Client: How does an antibody grip a mostly helical surface where greasy methionines and valines sit beside polar groups and positively charged arginines? My target is a histidine kinase, or part of one.

Target: MPQHDATMAFSRPGGEASGRSRSRSRLLDLEHLSRQTMGDRALEQEVLAMFSHHIGAIRDGIAGADEAERRRLAHTLKGSARSVGAFALADCAQRIEVDPFDRASLSRLAALIGEVRDFIAAISR

Starting antibody Fv: VH: QITLKESGPTLVKPTQTLTLTCTFSGFPLNEFDLRISWIRQPPGKALEWLASIWITGLKLYNPSLKSRLTVTKDTSKNQVVLTMTNMDPVDTATYYCARLLSETFDYWGQGTLVTVSS VL: DIQMTQSPSSLSTSVGDRVTITCRASQDIDIDLAWYQQKPGKAPKLLIYDASNLASGVASRFSGSGSGTDFTFTISSLQPEDVATYFCQQYYSEPYTFGQGTKLEIK

Predicted starting complex, target first:
């Protein structure tokens, strides 16, 4: 029963009286990022530039990695994605951390990383 | 074993500048969302966050104290340095450095009491 | 800034008793709340994160609940080693802020 009904008093499907509420449909929650940077736009841009590079490197390394390295990279990606508000990417990384050979999640991860990087590039002009 | 340790003067006169060093070890320095943070606790009062620095060198300061604070790092020595200008007796506190990861302070130094008096 | 208000400011109770401490945020912080234990003369120790998740190595008698603005920390059966000050911290928005603390003593 992975999708709660979701979740009644809920802010989001998947758990309501507990569990984190967040926008799952966005590639990047810029309101979250703004709260974590006190609205400092220059800092936000630097964080996003570093994040774009970081996730590109993970995408390039995770495909050829053995099981232990995939778990490590997925764990790292989950934390970094949550910190900037890339929650869909973080959720995908979590699935890979739990099951490093889940082909669907690996394929989705590569796609999400590309979309997030494209989004960052589009807003960074 | 994760460790953080504060060092610096324990007594400072009003108007002087405080410089504290946090020396840390036992964790990877390449985590994107990892920050080293400074927090203080005046005797009998709440903890107050002062500043954080990402391992990459990006910085964030408490707005109420920003004009008095500078945080820098020397990753070759595993050190973060806090400078606080124009010290006043109300700044007497225990100063901690702590690891901020996943938005919580999961490992702390033992703290150093800094007394500001004439 | 988000203000964190704890209640009570101090509490004296007996070994074996259930202890309840509350924390109220000045605005909705979702579940972005941690609880810390600070024994006299020691650094704080993280007990609970995301309102209800036990940190690694923390005894199961500690628990947390809540979301939004109202949060509760509970010790199910007080032990002598639990004498400490307990405080909450929000991480919904920088600057991260702390409750003023609840000093817990044994009668």
């Amino acid at each position: 029963m992975p999708q709660h009904d979701a979740t009644m008093a809920f802010s989001r499907p998947g758990g309501e009286a507990s569990g984190r509420s967040r926008s799952r449909s966005r590639l990047l929650d810029l309101e979250h990022l703004s709260r974590q940077t006190m609205g400092d736009r220059a800092l936000e841009q630097e964080v996003l530039a570093m994040f774009s590079h970081h996730i590109g490197a993970i995408r390039d390394g995770i495909a050829g990695a053995d099981e232990a390295e995939r778990r490590r990279l997925a764990h790292t990606l989950k934390g970094s994605a949550r910190s900037v508000g890339a929650f869909a990417l973080a959720d995908c990384a979590q699935r890979i951390e739990v099951d490093p050979f889940d082909r669907a999640s690996l394929s989705r991860l590569a796609a999400l990383i590309g979309e997030v990087r494209d989004f960052i590039a589009a807003i960074s002009r | 074993q994760i460790t953080l340790k504060e060092s610096g003067p324990t007594l400072v006169k009003p108007t002087q500048t405080l410089t504290l060093t946090c020396t840390f070890s036992g964790f990877p320095l390449n985590e994107f969302d990892l920050r080293i943070s400074w927090i203080r606790q005046p005797p009998g009062k709440a903890l107050e966050w002062l500043a954080s620095i990402w391992i990459t060198g990006l910085k964030l300061y408490n707005p109420s104290l920003k004009s008095r604070l500078t945080v820098t790092k020397d990753t070759s020595k595993n050190q973060v340095v806090l400078t606080m200008t124009n010290m006043d007796p109300v700044d007497t506190a225990t100063y901690y450095c702590a690891r901020l990861l996943s938005e919580t302070f999961d490992y702390w130094g033992q703290g150093t009491l800094v007394t500001v008096s004439s | 800034d988000i203000q964190m208000t704890q209640s009570p400011s101090s509490l004296s109770t007996s070994v074996g008793d259930r202890v309840t401490i509350t924390c109220r945020a000045s605005q909705d912080i979702d579940i972005d709340l941690a609880w810390y234990q600070q024994k006299p003369g020691k650094a704080p120790k993280l007990l609970i994160y995301d309102a209800s998740n036990l940190a690694s190595g923390v005894a199961s008698r500690f628990s947390g609940s809540g979301s939004g603005t109202d949060f509760t920390f509970t010790i199910s059966s007080l032990q002598p080693e639990d004498v400490a000050t307990y405080f909450c911290q929000q991480y919904y928005s920088e600057p991260y802020t702390f409750g003023q603390g609840t000093k817990l003593e044994i009668k």

Consultant: It has to cover the hydrophobic groups without stranding the polar ones. Every structure and binding change here is a computer prediction, not an observation. H: and L: mark the antibody's heavy and light chains, unprefixed residues are the target's, and numbering runs sequentially along each chain.

Client: H:Thr56 in CDR-H2 rests on Met50, while H:Glu103 in CDR-H3 grazes His32, Gln36 and Ser83. What does swapping H:threonine 56 to isoleucine and H:glutamate 103 to arginine do to the complex?

Consultant: It is predicted to strengthen it, making this the current lead. H:Ile56 keeps Met50, and H:Arg103 brushes His32 and Gln36. Elsewhere, H:Phe32 gains Val47, and new hydrogen bonds join H:Asp33 to Ser83 and L:Tyr92 to Arg35. These may explain the gain, but neither swap can be credited alone.

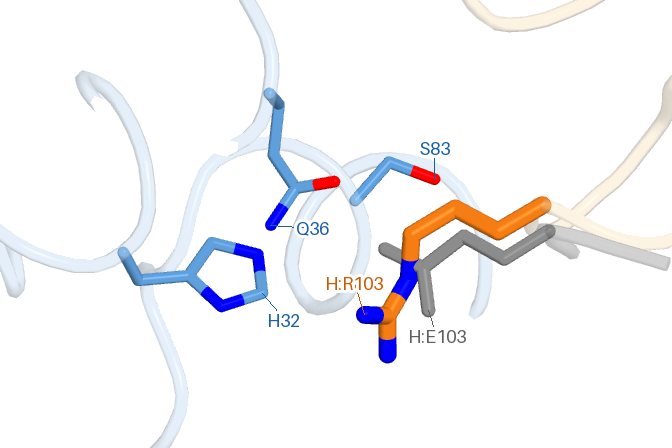
H:glutamate 103 to arginine near His32, Gln36 and Ser83, with the old side chain gray, the new one orange and target residues blue. Throughout, dashed lines are the polar contacts of just the one model drawn; some don't hold up in repeat predictions, and the text doesn't count them.

Client: H:Leu60 in CDR-H2 lies against Met38; H:Thr104 in CDR-H3 has no steady partner. Which way do H:leucine 60 to phenylalanine and H:threonine 104 to serine shift affinity?

Consultant: Sharply downward, by prediction. H:Phe60 meets Leu43 instead of Met38, the antibody moves, H:Phe32 loses Val47 and H:Trp54 loses Leu43. The ring may fit poorly, though the serine could contribute.

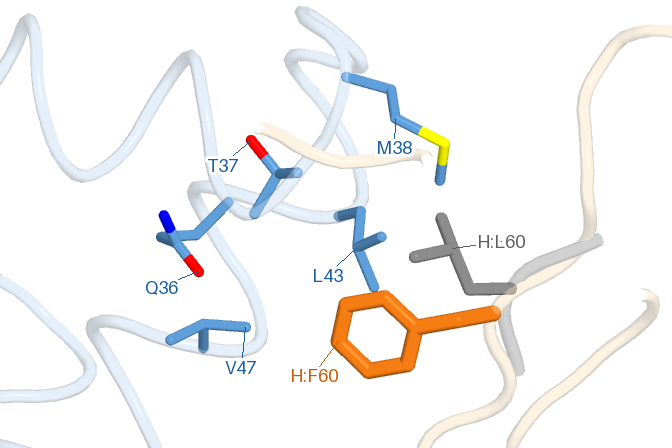
H:leucine 60 to phenylalanine, with Met38, Leu43 and Val47.

Client: L:Tyr92 in CDR-L3 lies against Arg35 and hydrogen-bonds to it, while its backbone bonds to Arg35 and Gln36. Is L:tyrosine 92 to arginine an improvement on the current lead?

Consultant: No, a large predicted step backward. The antibody repositions, and of those contacts only the backbone bond to Gln36 survives. Placing a positive charge beside Arg35 plausibly adds to the cost in this setting.

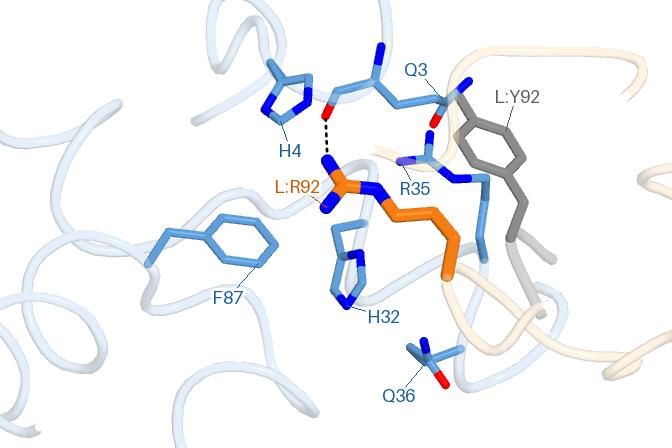
L:tyrosine 92 to arginine, with His32, Arg35 and Gln36.

Client: H:Phe32 in CDR-H1 nestles among Val47, Met50, Phe51, His54, Ser80 and Val84; L:Ser93 in CDR-L3 touches Arg35. Do H:phenylalanine 32 to tyrosine and L:serine 93 to lysine leave binding intact?

Consultant: Yes, essentially untouched in the model, so the current lead stays. H:Tyr32 loses both valines, L:Lys93 still touches Arg35, and H:Asp33 loses its Ser83 bond. New contacts, H:Trp54 with Met50 and H:Arg103 with Ser83, may compensate.

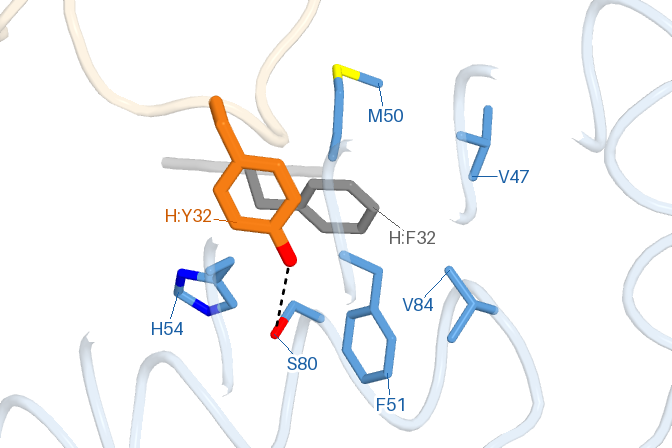
H:phenylalanine 32 to tyrosine, with Val47, Met50, Phe51 and Val84.

Client: H:Asp33 in CDR-H1 touches Ser80 and Ser83, hydrogen-bonding to the latter. Tell me whether H:aspartate 33 to isoleucine binds better or worse.

Consultant: Worse, as computed. Isoleucine keeps Ser80, but its side chain cannot accept a hydrogen bond from Ser83. That loss apparently outweighs a new salt bridge between L:Asp50 and Arg82.

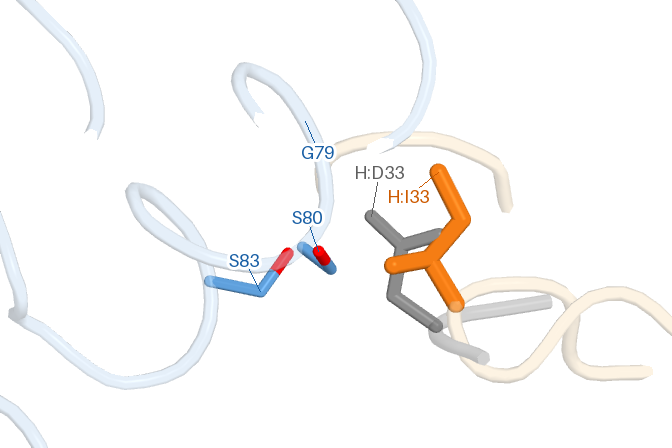
H:aspartate 33 to isoleucine, with Gly79, Ser80 and Ser83.

Client: H:Ser102 in CDR-H3 only skims Gly79 and Ser83. Quick question: does H:serine 102 to tryptophan improve binding?

Consultant: Yes, predicted binding goes up, and this becomes the current lead. In an adjusted pose, the indole covers His4, His75, Thr76 and Gly79, while H:Arg103 reaches Ser83 and H:Thr104 bonds to His4. Glycine has no side chain, so Gly79 probably leaves room for a broad ring against the helix.

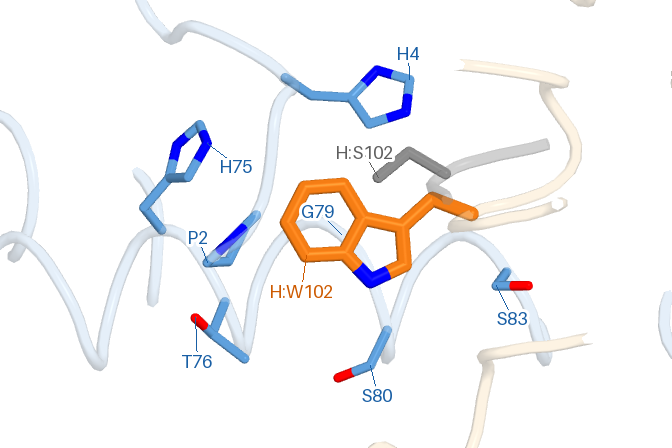
H:serine 102 to tryptophan, with His4, His75, Thr76 and Gly79.

Client: Here L:Tyr92 still holds Arg35 and Gln36. What does L:tyrosine 92 to arginine do to this complex?

Consultant: It greatly weakens it, the model says. The arginine touches Arg35 and keeps the Gln36 backbone bond, but both bonds to Arg35 vanish, and the antibody moves, losing its His4 contacts. Lost bonds and like charges are again plausible causes.

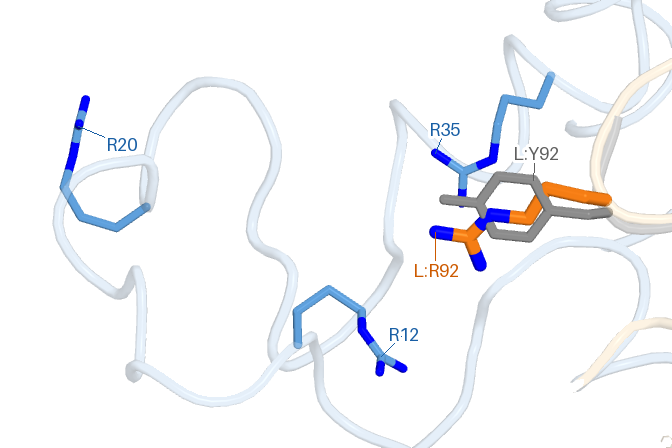
L:tyrosine 92 to arginine, with Arg12, Arg20 and Arg35.

Client: H:Asp33 hydrogen-bonds to Ser83. In which direction does H:aspartate 33 to glutamine move affinity?

Consultant: Expected affinity drops steeply. Glutamine merely grazes His54 and Thr76. As the pose changes, H:Trp102 trades His4 and His75 for Ser83, and H:Thr104 loses its bond. Since both a greasy and a longer polar replacement lose Ser83, aspartate's short carboxylate seems to matter.

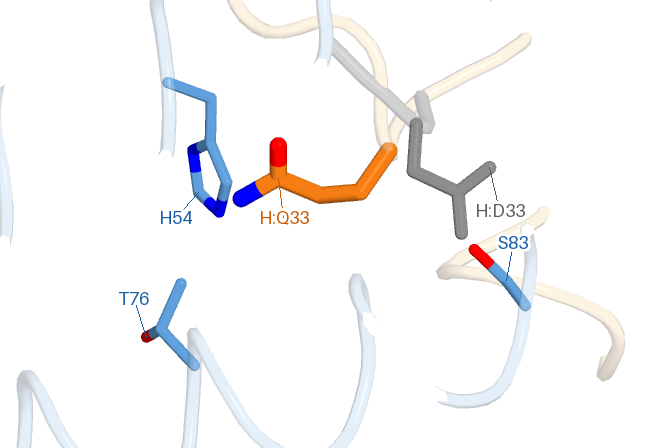
H:aspartate 33 to glutamine, with His54, Thr76 and Ser83.

Client: H:Leu60 rests on Met38. Would H:leucine 60 to serine improve on the current lead?

Consultant: No, it is predicted to be far worse. Serine leaves Met38 and scarcely reaches Leu43. The antibody resettles, with H:Glu31 engaging Thr76 in place of H:Trp102, and CDR-H3 loses contacts with Ser83 and His4. Alongside the phenylalanine variant, this suggests Met38 suits a medium-sized aliphatic partner.

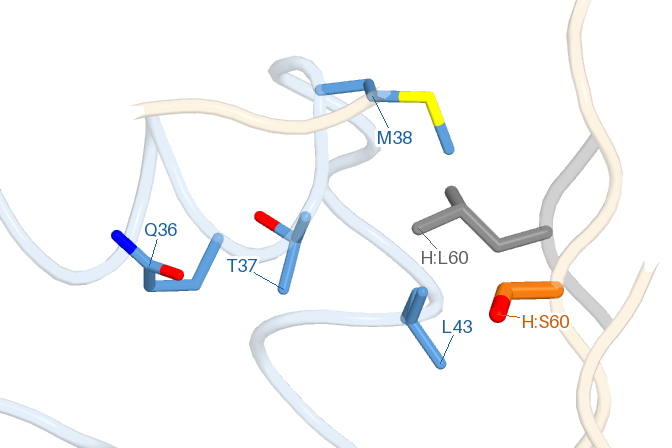
H:leucine 60 to serine, with Thr37, Met38 and Leu43.

Client: L:Glu94 in CDR-L3 touches Gln36 and Met38 and bonds backbone to backbone with Arg35. Does L:glutamate 94 to asparagine leave binding intact?

Consultant: Yes, and modelled binding improves, so this variant becomes the current lead. Asparagine keeps those contacts and adds a hydrogen bond to the Gln36 backbone. Its amide can donate where glutamate cannot, which probably helps, even though the pose moves and the His4 contacts disappear.

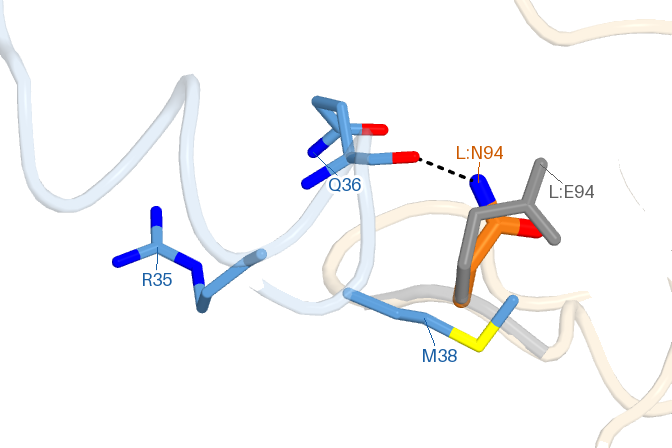
L:glutamate 94 to asparagine, with Arg35, Gln36 and Met38.

Client: H:Leu58 in CDR-H2 sits against Leu43, Glu46 and Met50; L:Tyr91 in CDR-L3 brushes Gln36. Is binding better or worse with H:leucine 58 to phenylalanine and L:tyrosine 91 to isoleucine?

Consultant: Much worse, by prediction. H:Phe58 exchanges Met50 for Ala42, L:Ile91 still only brushes Gln36, and L:Pro95 gains Met38. Leaving Met50 may hurt, but the two swaps cannot be separated.

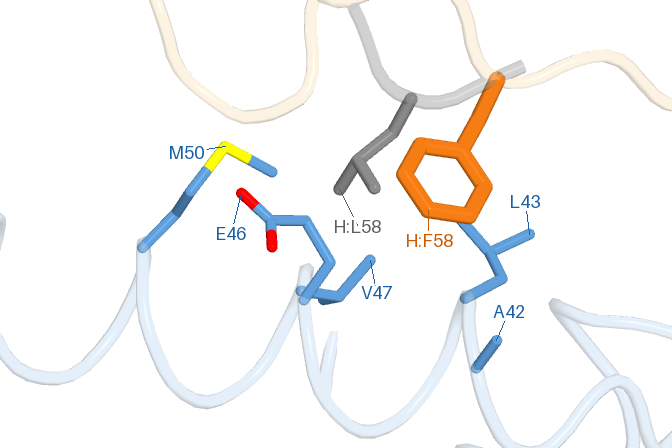
H:leucine 58 to phenylalanine, with Ala42, Leu43, Glu46 and Met50.

Client: With L:Asn94 nearby, L:Tyr92 retains its Arg35 and Gln36 contacts. Does L:tyrosine 92 to arginine make this design bind better?

Consultant: No, computed binding stays about the same, and the current lead stands. The arginine again touches Arg35 without bonding to it and keeps the Gln36 bond, while L:Asn94 loses its packing against Gln36. This time the pose holds. The penalty evidently depends on context, and the local contacts don't explain why.

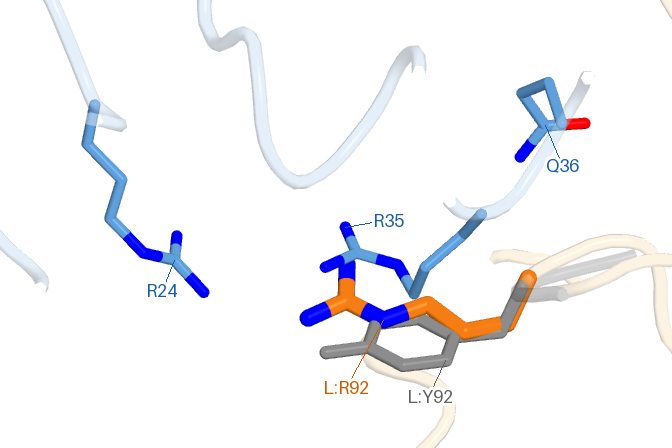
L:tyrosine 92 to arginine, with Arg24, Arg35 and Gln36.

Client: H:Arg103 touches Ser83, close to the like-charged Arg82, and L:Ser93 touches Arg35. What do H:arginine 103 to isoleucine and L:serine 93 to glycine do to the complex?

Consultant: They are predicted to weaken it severely. Both new residues make only glancing contact. The antibody shifts and H:Trp102 loses Thr76, although L:Ile31 gains Arg20 and the L:Tyr91 backbone bonds to Gln36. Lost packing or glycine's flexibility could be responsible.

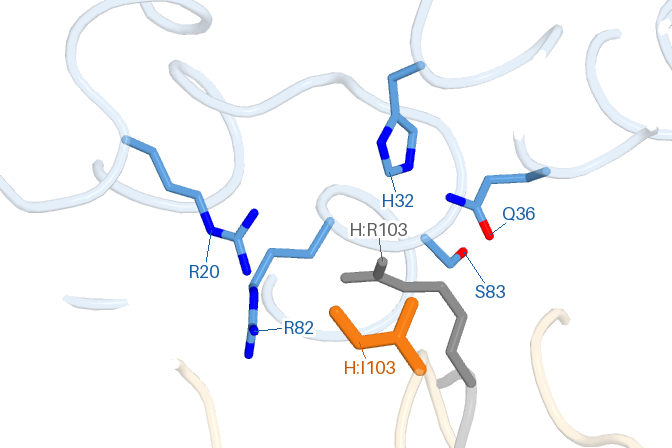
H:arginine 103 to isoleucine, with Arg82 and Ser83.

Client: L:Asn94 bonds to the backbones of Arg35 and Gln36 and touches Gln36 and Met38. Which way does L:asparagine 94 to tyrosine send affinity?

Consultant: Far downward in the model. Tyrosine preserves everything except the bond to the Gln36 backbone. Glutamate lacks that bond too, supporting its value, though the ring's bulk may also cost something.

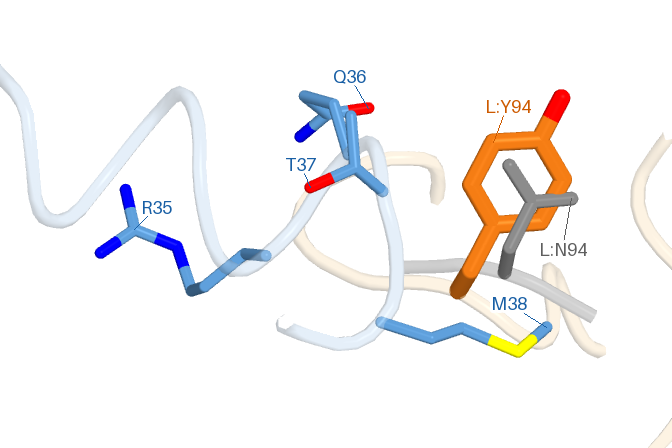
L:asparagine 94 to tyrosine, with Arg35, Gln36 and Met38.

Client: H:Arg103 lies against Ser83, near Arg82. Is H:arginine 103 to histidine, alone, an improvement?

Consultant: No, a major predicted setback. Histidine touches Ser83 and Gln36, and both it and the L:Tyr91 backbone bond to Gln36. However, the pose changes and H:Trp102 loses His75 and Thr76. The extra bonds seem not to repay unseating the tryptophan.

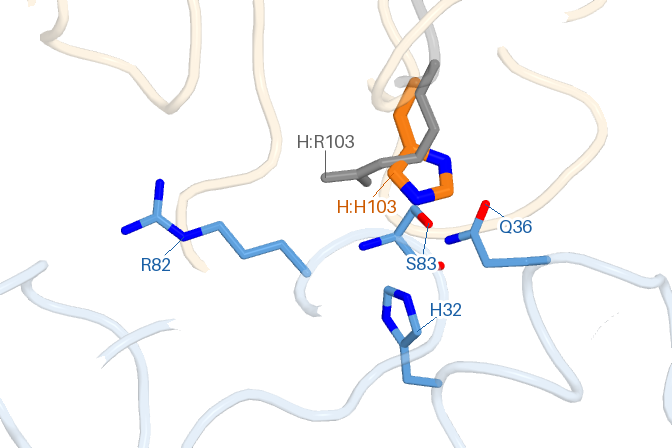
H:arginine 103 to histidine, with Gln36, Arg82 and Ser83.

Client: L:Asp50 in CDR-L2 forms a salt bridge with Arg82. Does L:aspartate 50 to glutamine leave binding intact?

Consultant: No, predicted binding suffers badly. The variant cannot be placed reliably on the target, so its contacts are unknown. Losing the charge that pairs with Arg82 is a reasonable guess.

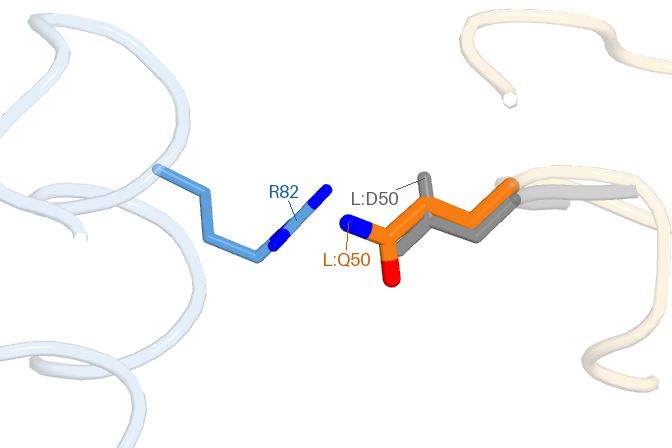
H:/L: antibody variant L:aspartate 50 to glutamine, overlaid on the earlier design's pose beside Arg82.

Client: Which design comes out best overall?

Consultant: The one carrying H:Ile56, H:Trp102, H:Arg103 and L:Asn94. It is predicted to bind far better than the start, with a confidently modelled interface.

Final design: VH: QITLKESGPTLVKPTQTLTLTCTFSGFPLNEFDLRISWIRQPPGKALEWLASIWIIGLKLYNPSLKSRLTVTKDTSKNQVVLTMTNMDPVDTATYYCARLLWRTFDYWGQGTLVTVSS VL: DIQMTQSPSSLSTSVGDRVTITCRASQDIDIDLAWYQQKPGKAPKLLIYDASNLASGVASRFSGSGSGTDFTFTISSLQPEDVATYFCQQYYSNPYTFGQGTKLEIK

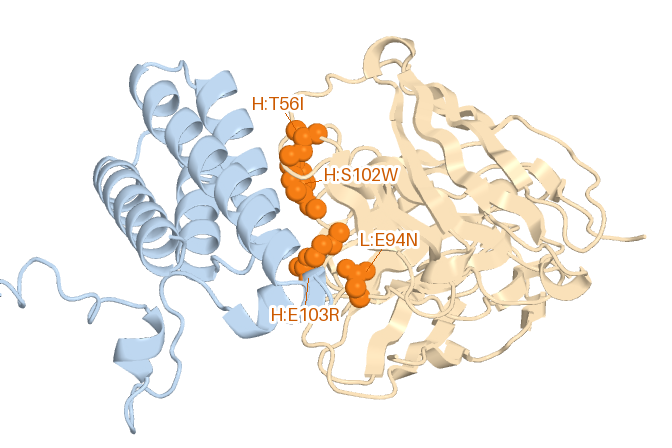
The whole final complex, with the target pale blue, the antibody pale orange and side chains that differ from the start as orange spheres.

Client: So what does this target want from a binder?

Consultant: The predictions favor hydrophobic cover from Met38 to Phe51: H:Phe32 among Val47, Met50 and Phe51, H:Trp54, H:Ile56 and H:Leu58 around Met50, and a leucine at H:60 on Met38. They also favor a broad aromatic at H:102 over His75, Thr76 and Gly79, with arginine next door at H:103 despite nearby Arg82.

For the polar parts, they favor short, well-placed partners: H:Asp33 for Ser83, L:Asn94 for the Gln36 backbone, and L:Asp32 and L:Asp50 for Arg82. Tyrosine is the safer choice at L:92, where arginine is neutral at best. They argue against shrinking H:Leu60, neutralizing L:Asp50 or enlarging those short hydrogen-bonding side chains, and, less certainly, against turning the CDR-H2 leucines into rings.